The target is a ribbon-helix-helix CopG domain-containing protein from Acetobacteraceae: MKLQIRGYSVANQRSQKKVSKSESLTIRLDPKMRFALEFVARLKGQTITKVIERAVLDMADRTVVEYKNAPEGCDSADWRDFWDVNEGIRALNMARTPETHPTFEEDEILDFVQQHPSYFFRNGYERSFNREYIDVLWPEIEFLLDVWRSTKSTNRGAVVDMMETALAKAGLETPRAGTPPII

The starting design is a 90-residue minibinder: GRRSRKKKYFLDEMKEQLIELKEQLAESSDIRRRKKLYKIIDLVEDFIDDIRSGRDGSKARYYLEELKKSDFSDAVIEIFEDYLEFVDDD

Folding the sequences together gives this model.
Amino acid sequence: MKLQIRGYSVANQRSQKKVSKSESLTIRLDPKMRFALEFVARLKGQTITKVIERAVLDMADRTVVEYKNAPEGCDSADWRDFWDVNEGIRALNMARTPETHPTFEEDEILDFVQQHPSYFFRNGYERSFNREYIDVLWPEIEFLLDVWRSTKSTNRGAVVDMMETALAKAGLETPRAGTPPII
Amino acid sequence: GRRSRKKKYFLDEMKEQLIELKEQLAESSDIRRRKKLYKIIDLVEDFIDDIRSGRDGSKARYYLEELKKSDFSDAVIEIFEDYLEFVDDD
Repeated sequence: MKLQIRGYSVANQRSQKKVSKSESLTIRLDPKMRFALEFVARLKGQTITKVIERAVLDMADRTVVEYKNAPEGCDSADWRDFWDVNEGIRALNMARTPETHPTFEEDEILDFVQQHPSYFFRNGYERSFNREYIDVLWPEIEFLLDVWRSTKSTNRGAVVDMMETALAKAGLETPRAGTPPII
Repeated sequence: GRRSRKKKYFLDEMKEQLIELKEQLAESSDIRRRKKLYKIIDLVEDFIDDIRSGRDGSKARYYLEELKKSDFSDAVIEIFEDYLEFVDDD
């Protein structure tokens, strides 16, 4: 999986139908692994897809991120803690967790997000995402980053104006519109 | 310890409910239902964060009352109530 907000690296069948409940992944398996997969499928009376899903879940349940400073009972996380149907939230969950070894690109996106907290986090929260805003802004994230990189030294408001416009077009109250009265 | 195992059990239950809620959000096109799902998901995520930070008793009733105002999911409310009783004993 790439966190560059572009499609998956090997399968390019996304977006063909809005009703799709699954995505295709094409991989090459050597003959021994292909035979083992078929062997298990036959003996269990399951499809090859079901065997793969079960095997992936079994391994994923045992592959955890360890947190050294967490309270008892909260010192590890598995894939469920990072999963989200929103691609942007998945990417940010990974990026803000050093134990996942974020890439330079993930760090750059996180830095942009953290410099604009009113647009990505719920008011009064440092780590709680504003899902409704992210649903609107994330499809534009590469463009927002391009604008930010080119204007942040001369006009830091340019990217903010773009995010305000996008949120307003989606019918959402924007951070500027919600600014409390000043004495 | 044994308290940490019970806390982990409740977290796992809540995380499964959260996955289901997020799937419902992805499948919903109705604006009113999406707004309700956003609020419920926010409340569940906030509760999980409070548990993980050790502050699960200070805001738990707030989250439960906000969830009860929603006419959406008795299963989530029951898990919250069960955990709140467990936390109150400590």

The site is highly charged. The binder's first helix lies along target E72, C74, R80, D81, D84 and V85, while its second mainly faces target R122, S128, R131, E132 and D135. All structures and outcomes here are predictions of a structural model, plausible but untested by experiment. Residues belong to the binder unless marked as the target's. Each candidate is made from the current lead, initially the starting design, and its substitutions are kept only if it takes over.

The first candidate changes S to A at position 4, E to M at 16 and I to D at 41. S4 rests on target E72, E16 pairs with target R80, and I41 grazes target R131. The variant is predicted to bind less avidly than the starting design. The binder shifts, A4 loses contact, and M16 meets target R80 without a charge. D41 bridges to target R131 while E45 lets go of it, so the new pair may merely replace an old one.

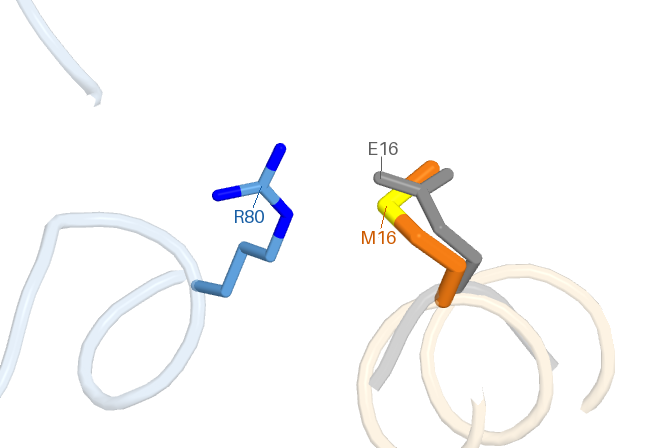
E to M at position 16 beside target R80, with the old binder laid onto the new pose (old side chain gray, new orange, target blue). The close-ups each come from a single predicted structure, whose polar contacts are dashed; the description keeps to bonds found in a majority of the models.

Next come G to S at position 1, which grazes target E72, and E to D at 16, the partner of target R80. The predicted interaction benefits, and this becomes the current lead. Both positions keep their contacts, while D12 gains a salt bridge to target R80, K15 gains one to target D78, and L11 meets target C74. The shorter acid may help its neighbours settle, though neither substitution is tested alone.

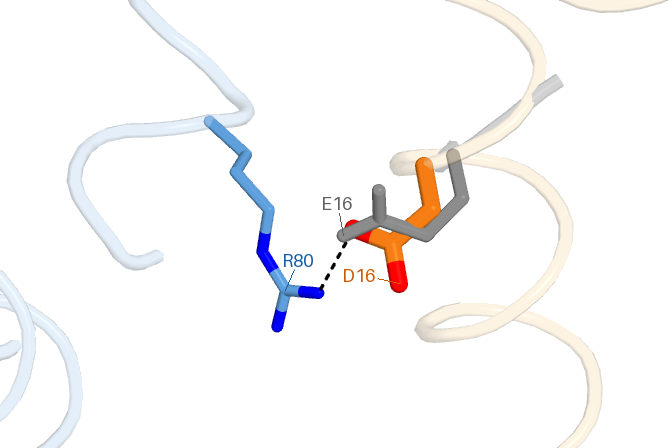
E to D at position 16, with target R80.

K to H at position 35 is paired with R to Y at 52. K35 bridges to target E132, and R52 contacts target Y67, S76 and D81. The pair seems to diminish predicted affinity. H35 hydrogen-bonds to target E132, and Y52 touches target Y67, C74 and S76, but both salt bridges vanish, a plausible cost against acidic partners.

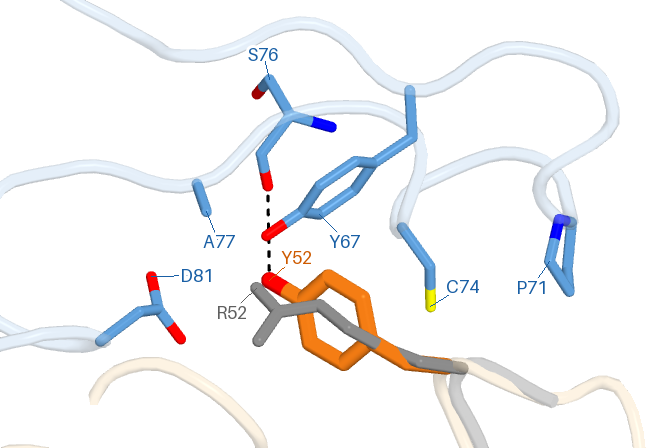
R to Y at position 52, among target Y67, C74, S76 and D81.

Another candidate changes S to E at position 28, Y to F at 38 and I to M at 41. S28 has no steady partner, Y38 hydrogen-bonds to target D135, and I41 skims target R131. The variant is expected to bind far less avidly than the current lead. F38 still lies on target R131 and E132 but lacks the bonding hydroxyl, and D12 loses target R80. E28 and M41 add no contacts, and the size of the loss is unexplained.

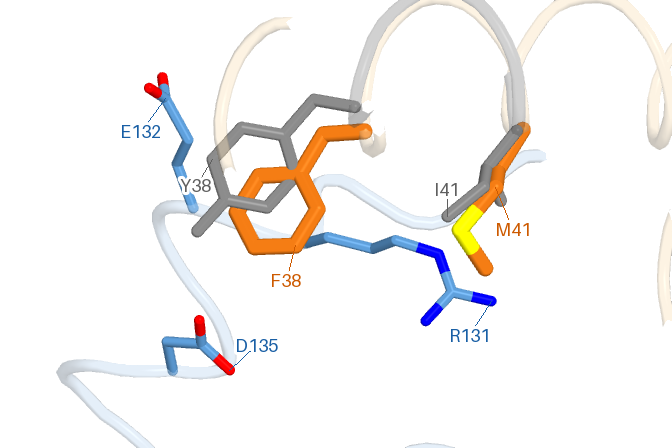
Y to F at position 38 and I to M at 41, with target R131, E132 and D135.

L to R at position 11 accompanies K to A at 15. L11 rests on target C74, and K15 bridges to target D78 and D81. The modelled interaction suffers. R11 makes only glancing contact and A15 nothing steady. Removing a positive charge shared by two acids is a likely cause.

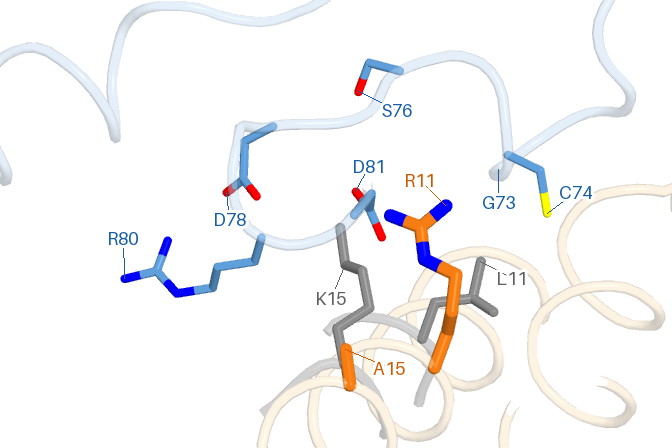
L to R at position 11 and K to A at 15, with target C74, D78, R80 and D81.

The next substitutions are K to R at position 7, S to Y at 28 and K to E at 35. K7 brushes the target's E72–C74 loop, S28 is free, and K35 pairs with target E132. Together they seem to lower computed affinity. R7 bonds to the backbone of target E72 and Y28 stays free, but E35 sets an acid beside target E132, and repulsion probably outweighs the gain.

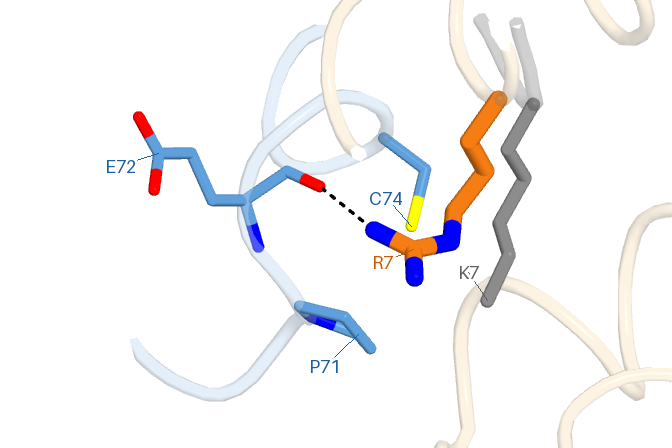
K to R at position 7, with target P71, E72 and C74.

S to H at position 1 and I to Y at 51 alter residues that graze target E72 and rest on target C74, respectively. The variant is expected to bind less avidly. H1 loses its contact, and Y51 stays on target C74 while L11 leaves it, perhaps displaced by the larger ring.

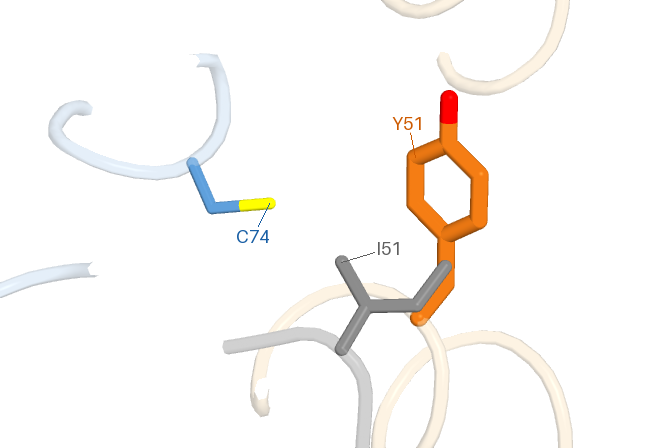
I to Y at position 51, with target C74.

A further candidate changes L to M at position 11, K to R at 22 and D to E at 46. L11 touches target C74, K22 target D84 and V85, and D46 target R122 and S128. The predicted interaction suffers. R22 and E46 keep their salt bridges but lose target V85 and S128, respectively, and M11 loosens its hold. Conserving charge apparently does not conserve fit.

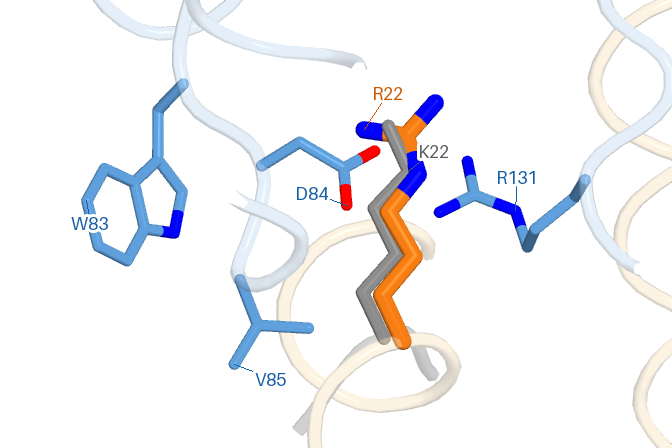
K to R at position 22, with target D84, V85 and R131.

L to K at position 25 comes with E to N at 27. L25 only brushes target R131, and E27 has no steady partner. The pair seems to diminish predicted affinity sharply. The model cannot place the binder reliably, so contacts offer no explanation. A lysine near target R131 might be repelled, or losing leucine might unsettle the binder's fold.

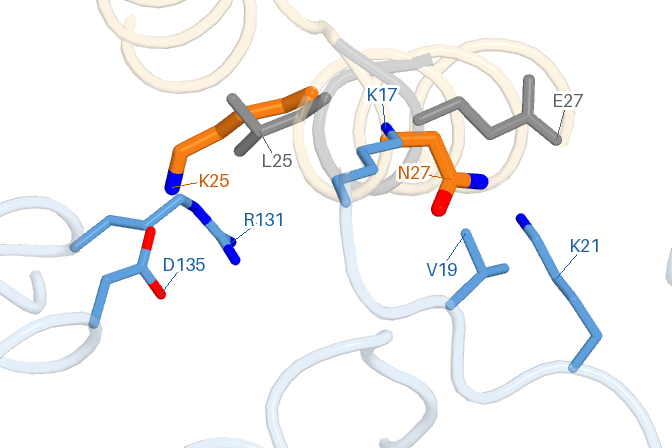
L to K at position 25 and E to N at 27, laid onto the earlier pose near target K17, K21, R131 and D135.

Next are D to Q at position 12, K to R at 22 and E to L at 23. D12 pairs with target R80, K22 pairs with target D84, and E23 grazes target V85. The variant is predicted to bind less avidly. R22 and L23 both reach target W83, but Q12 only leans on target R80, and K15 loses target D78. The forfeited salt bridges may matter more than the added packing.

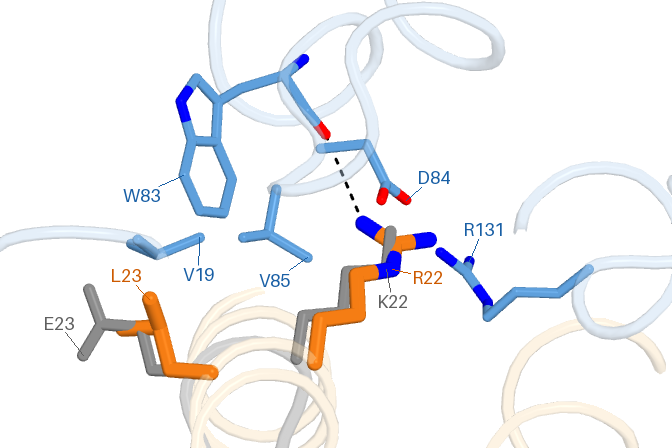
K to R at position 22 and E to L at 23, with target W83, D84, V85 and R131.

D to Y at position 16 and R to M at 52 replace the partners of target R80 and D81, respectively. The computed interaction suffers. Y16 finds no steady contact, and M52 simply rests on target C74. Neither neutral side chain can complement those charges, which probably explains the decline.

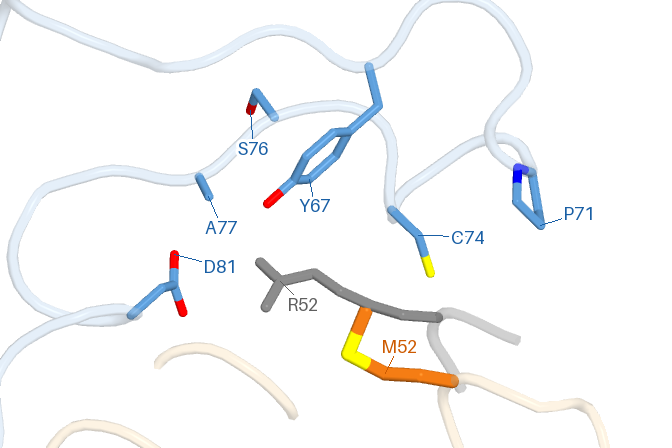
R to M at position 52, among target Y67, C74, S76 and D81.

Another candidate changes S to A at position 4, K to T at 22 and S to A at 28. S4 hydrogen-bonds to target E72, K22 bridges to target D84, and S28 is free. These seem to leave predicted affinity about intact, and the current lead stands. A4 still touches target E72, while T22 hardly reaches the target. Lysine's salt bridge may be worth little when its charge also lies near target R131.

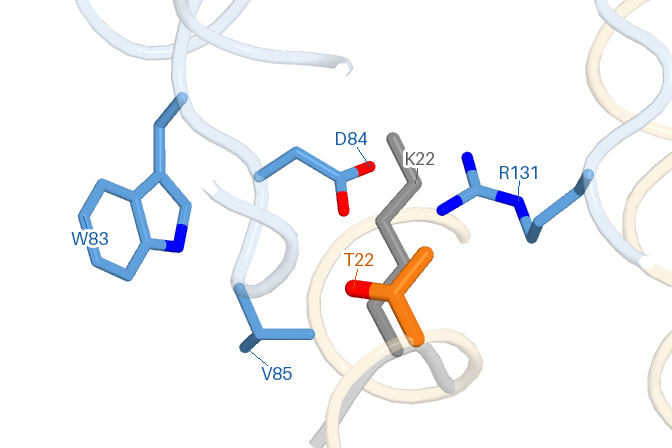
K to T at position 22, with target D84, V85 and R131.

S to F at position 28 joins D to S at 46 and R to K at 52. S28 is free, D46 holds target R122 and S128, and R52 holds target Y67, S76 and D81. The variant is predicted to bind far less avidly. F28 and S46 have no steady partners, and K52 keeps only the salt bridge to target D81. Weakening two attachment points at once could account for the large drop.

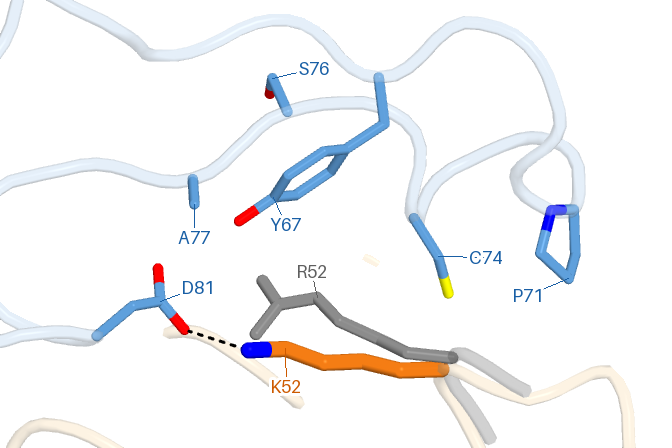
R to K at position 52, among target Y67, S76 and D81.

Y to W at position 38 and D to N at 46 alter the partners of target D135 and R122, respectively. The modelled interaction suffers. W38 lies on target R131 and E132 without bonding to target D135. N46 keeps the hydrogen bond to target S128 but loses the salt bridge, suggesting that charge matters here.

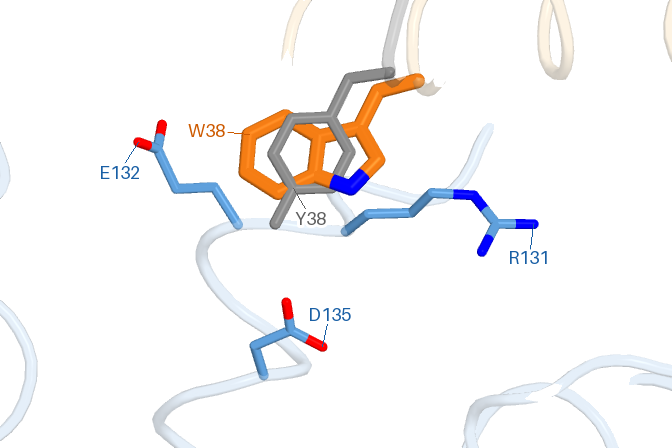
Y to W at position 38, with target R131, E132 and D135.

Then come K to I at position 7, K to Q at 22 and D to A at 42. K7 brushes the target's E72–C74 loop, K22 bridges to target D84, and D42 to target R122. The set seems to enhance predicted affinity and becomes the current lead. I7 settles on target E72 and G73, R3 pairs with target E72, and A42 still touches target R122. Q22 hydrogen-bonds to target D84 and the backbone of target V85. Its neutral amide plausibly helps by bonding without repelling target R131, though the credit cannot be separated.

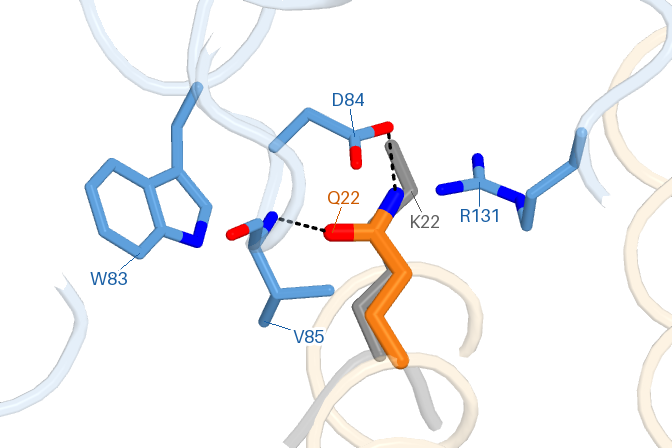
K to Q at position 22, with target D84, V85 and R131.

Y to I at position 38 accompanies D to S at 49. Y38 spans target R131, E132 and D135, and D49 pairs with target R127. The variant is expected to bind more avidly and becomes the current lead. I38 touches only target E132, S49 scarcely reaches target R127, and K15 now leans on target R80. These contacts do not explain the gain, but the hydrogen bond to target D135 appears dispensable in this setting.

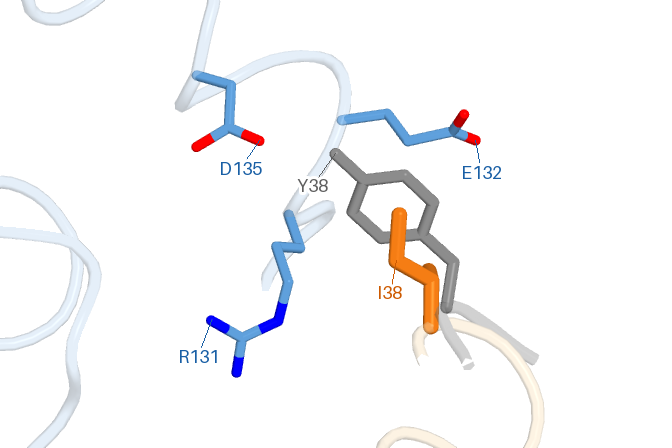
Y to I at position 38, with target R131, E132 and D135.

R to K at position 3 joins K to Y at 15 and I to F at 19. R3 bridges to target E72, K15 to target D78 and D81, and I19 rests on target R80 and W83. The predicted interaction suffers. F19 adds contact with target W79 and Y15 hydrogen-bonds to target D81, but this probably cannot repay the salt bridges lost at positions 3 and 15.

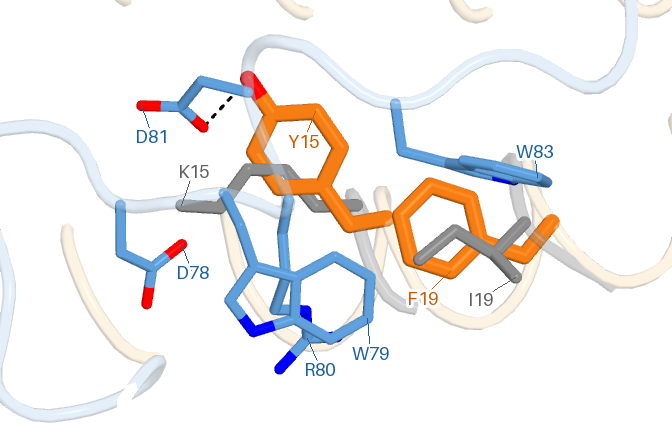
K to Y at position 15 and I to F at 19, with target D78, W79, R80, D81 and W83.

The best design, predicted to be far better than the start, carries S1, I7, D16, Q22, I38, A42 and S49: SRRSRKIKYFLDEMKDQLIELQEQLAESSDIRRRKKLIKIIALVEDFISDIRSGRDGSKARYYLEELKKSDFSDAVIEIFEDYLEFVDDD

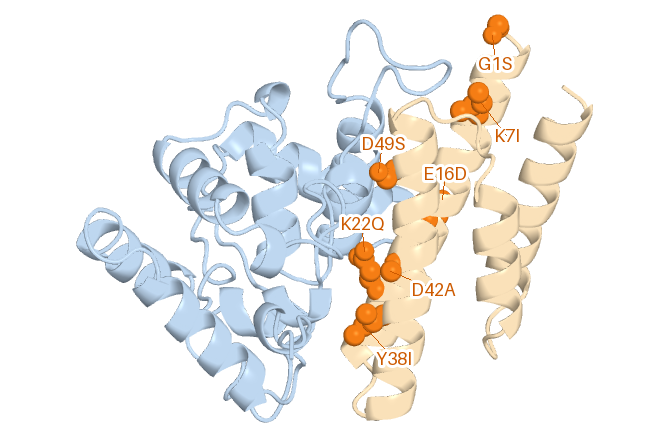
The final complex, with the target pale blue, the binder pale orange and side chains that differ from the start as orange spheres.

The predictions favor a binder that matches this target's charges locally, although grouped substitutions leave each residue's share uncertain. On the first helix, they favor R3 against target E72, acids at 12 and 16 around target R80, and K15 between target D78 and D81. I7 and I19 supply compact packing, and neutral, hydrogen-bonding Q22 suits the mixed charges of target D84 and R131. On the second helix, they favor K35 for target E132, D46 for target R122 and S128, and R52 for both target D81 and the backbone of target S76. Smaller, uncharged side chains suffice at 38, 42 and 49.

The predictions disfavor candidates that remove the charges at 15, 16, 35, 46 or 52, put arginine at 22, or place phenylalanine or tryptophan at 38, as well as the combination of K25 and N27. Even candidates that conserve charge at 46 or 52 fare worse, suggesting that side-chain shape counts alongside charge.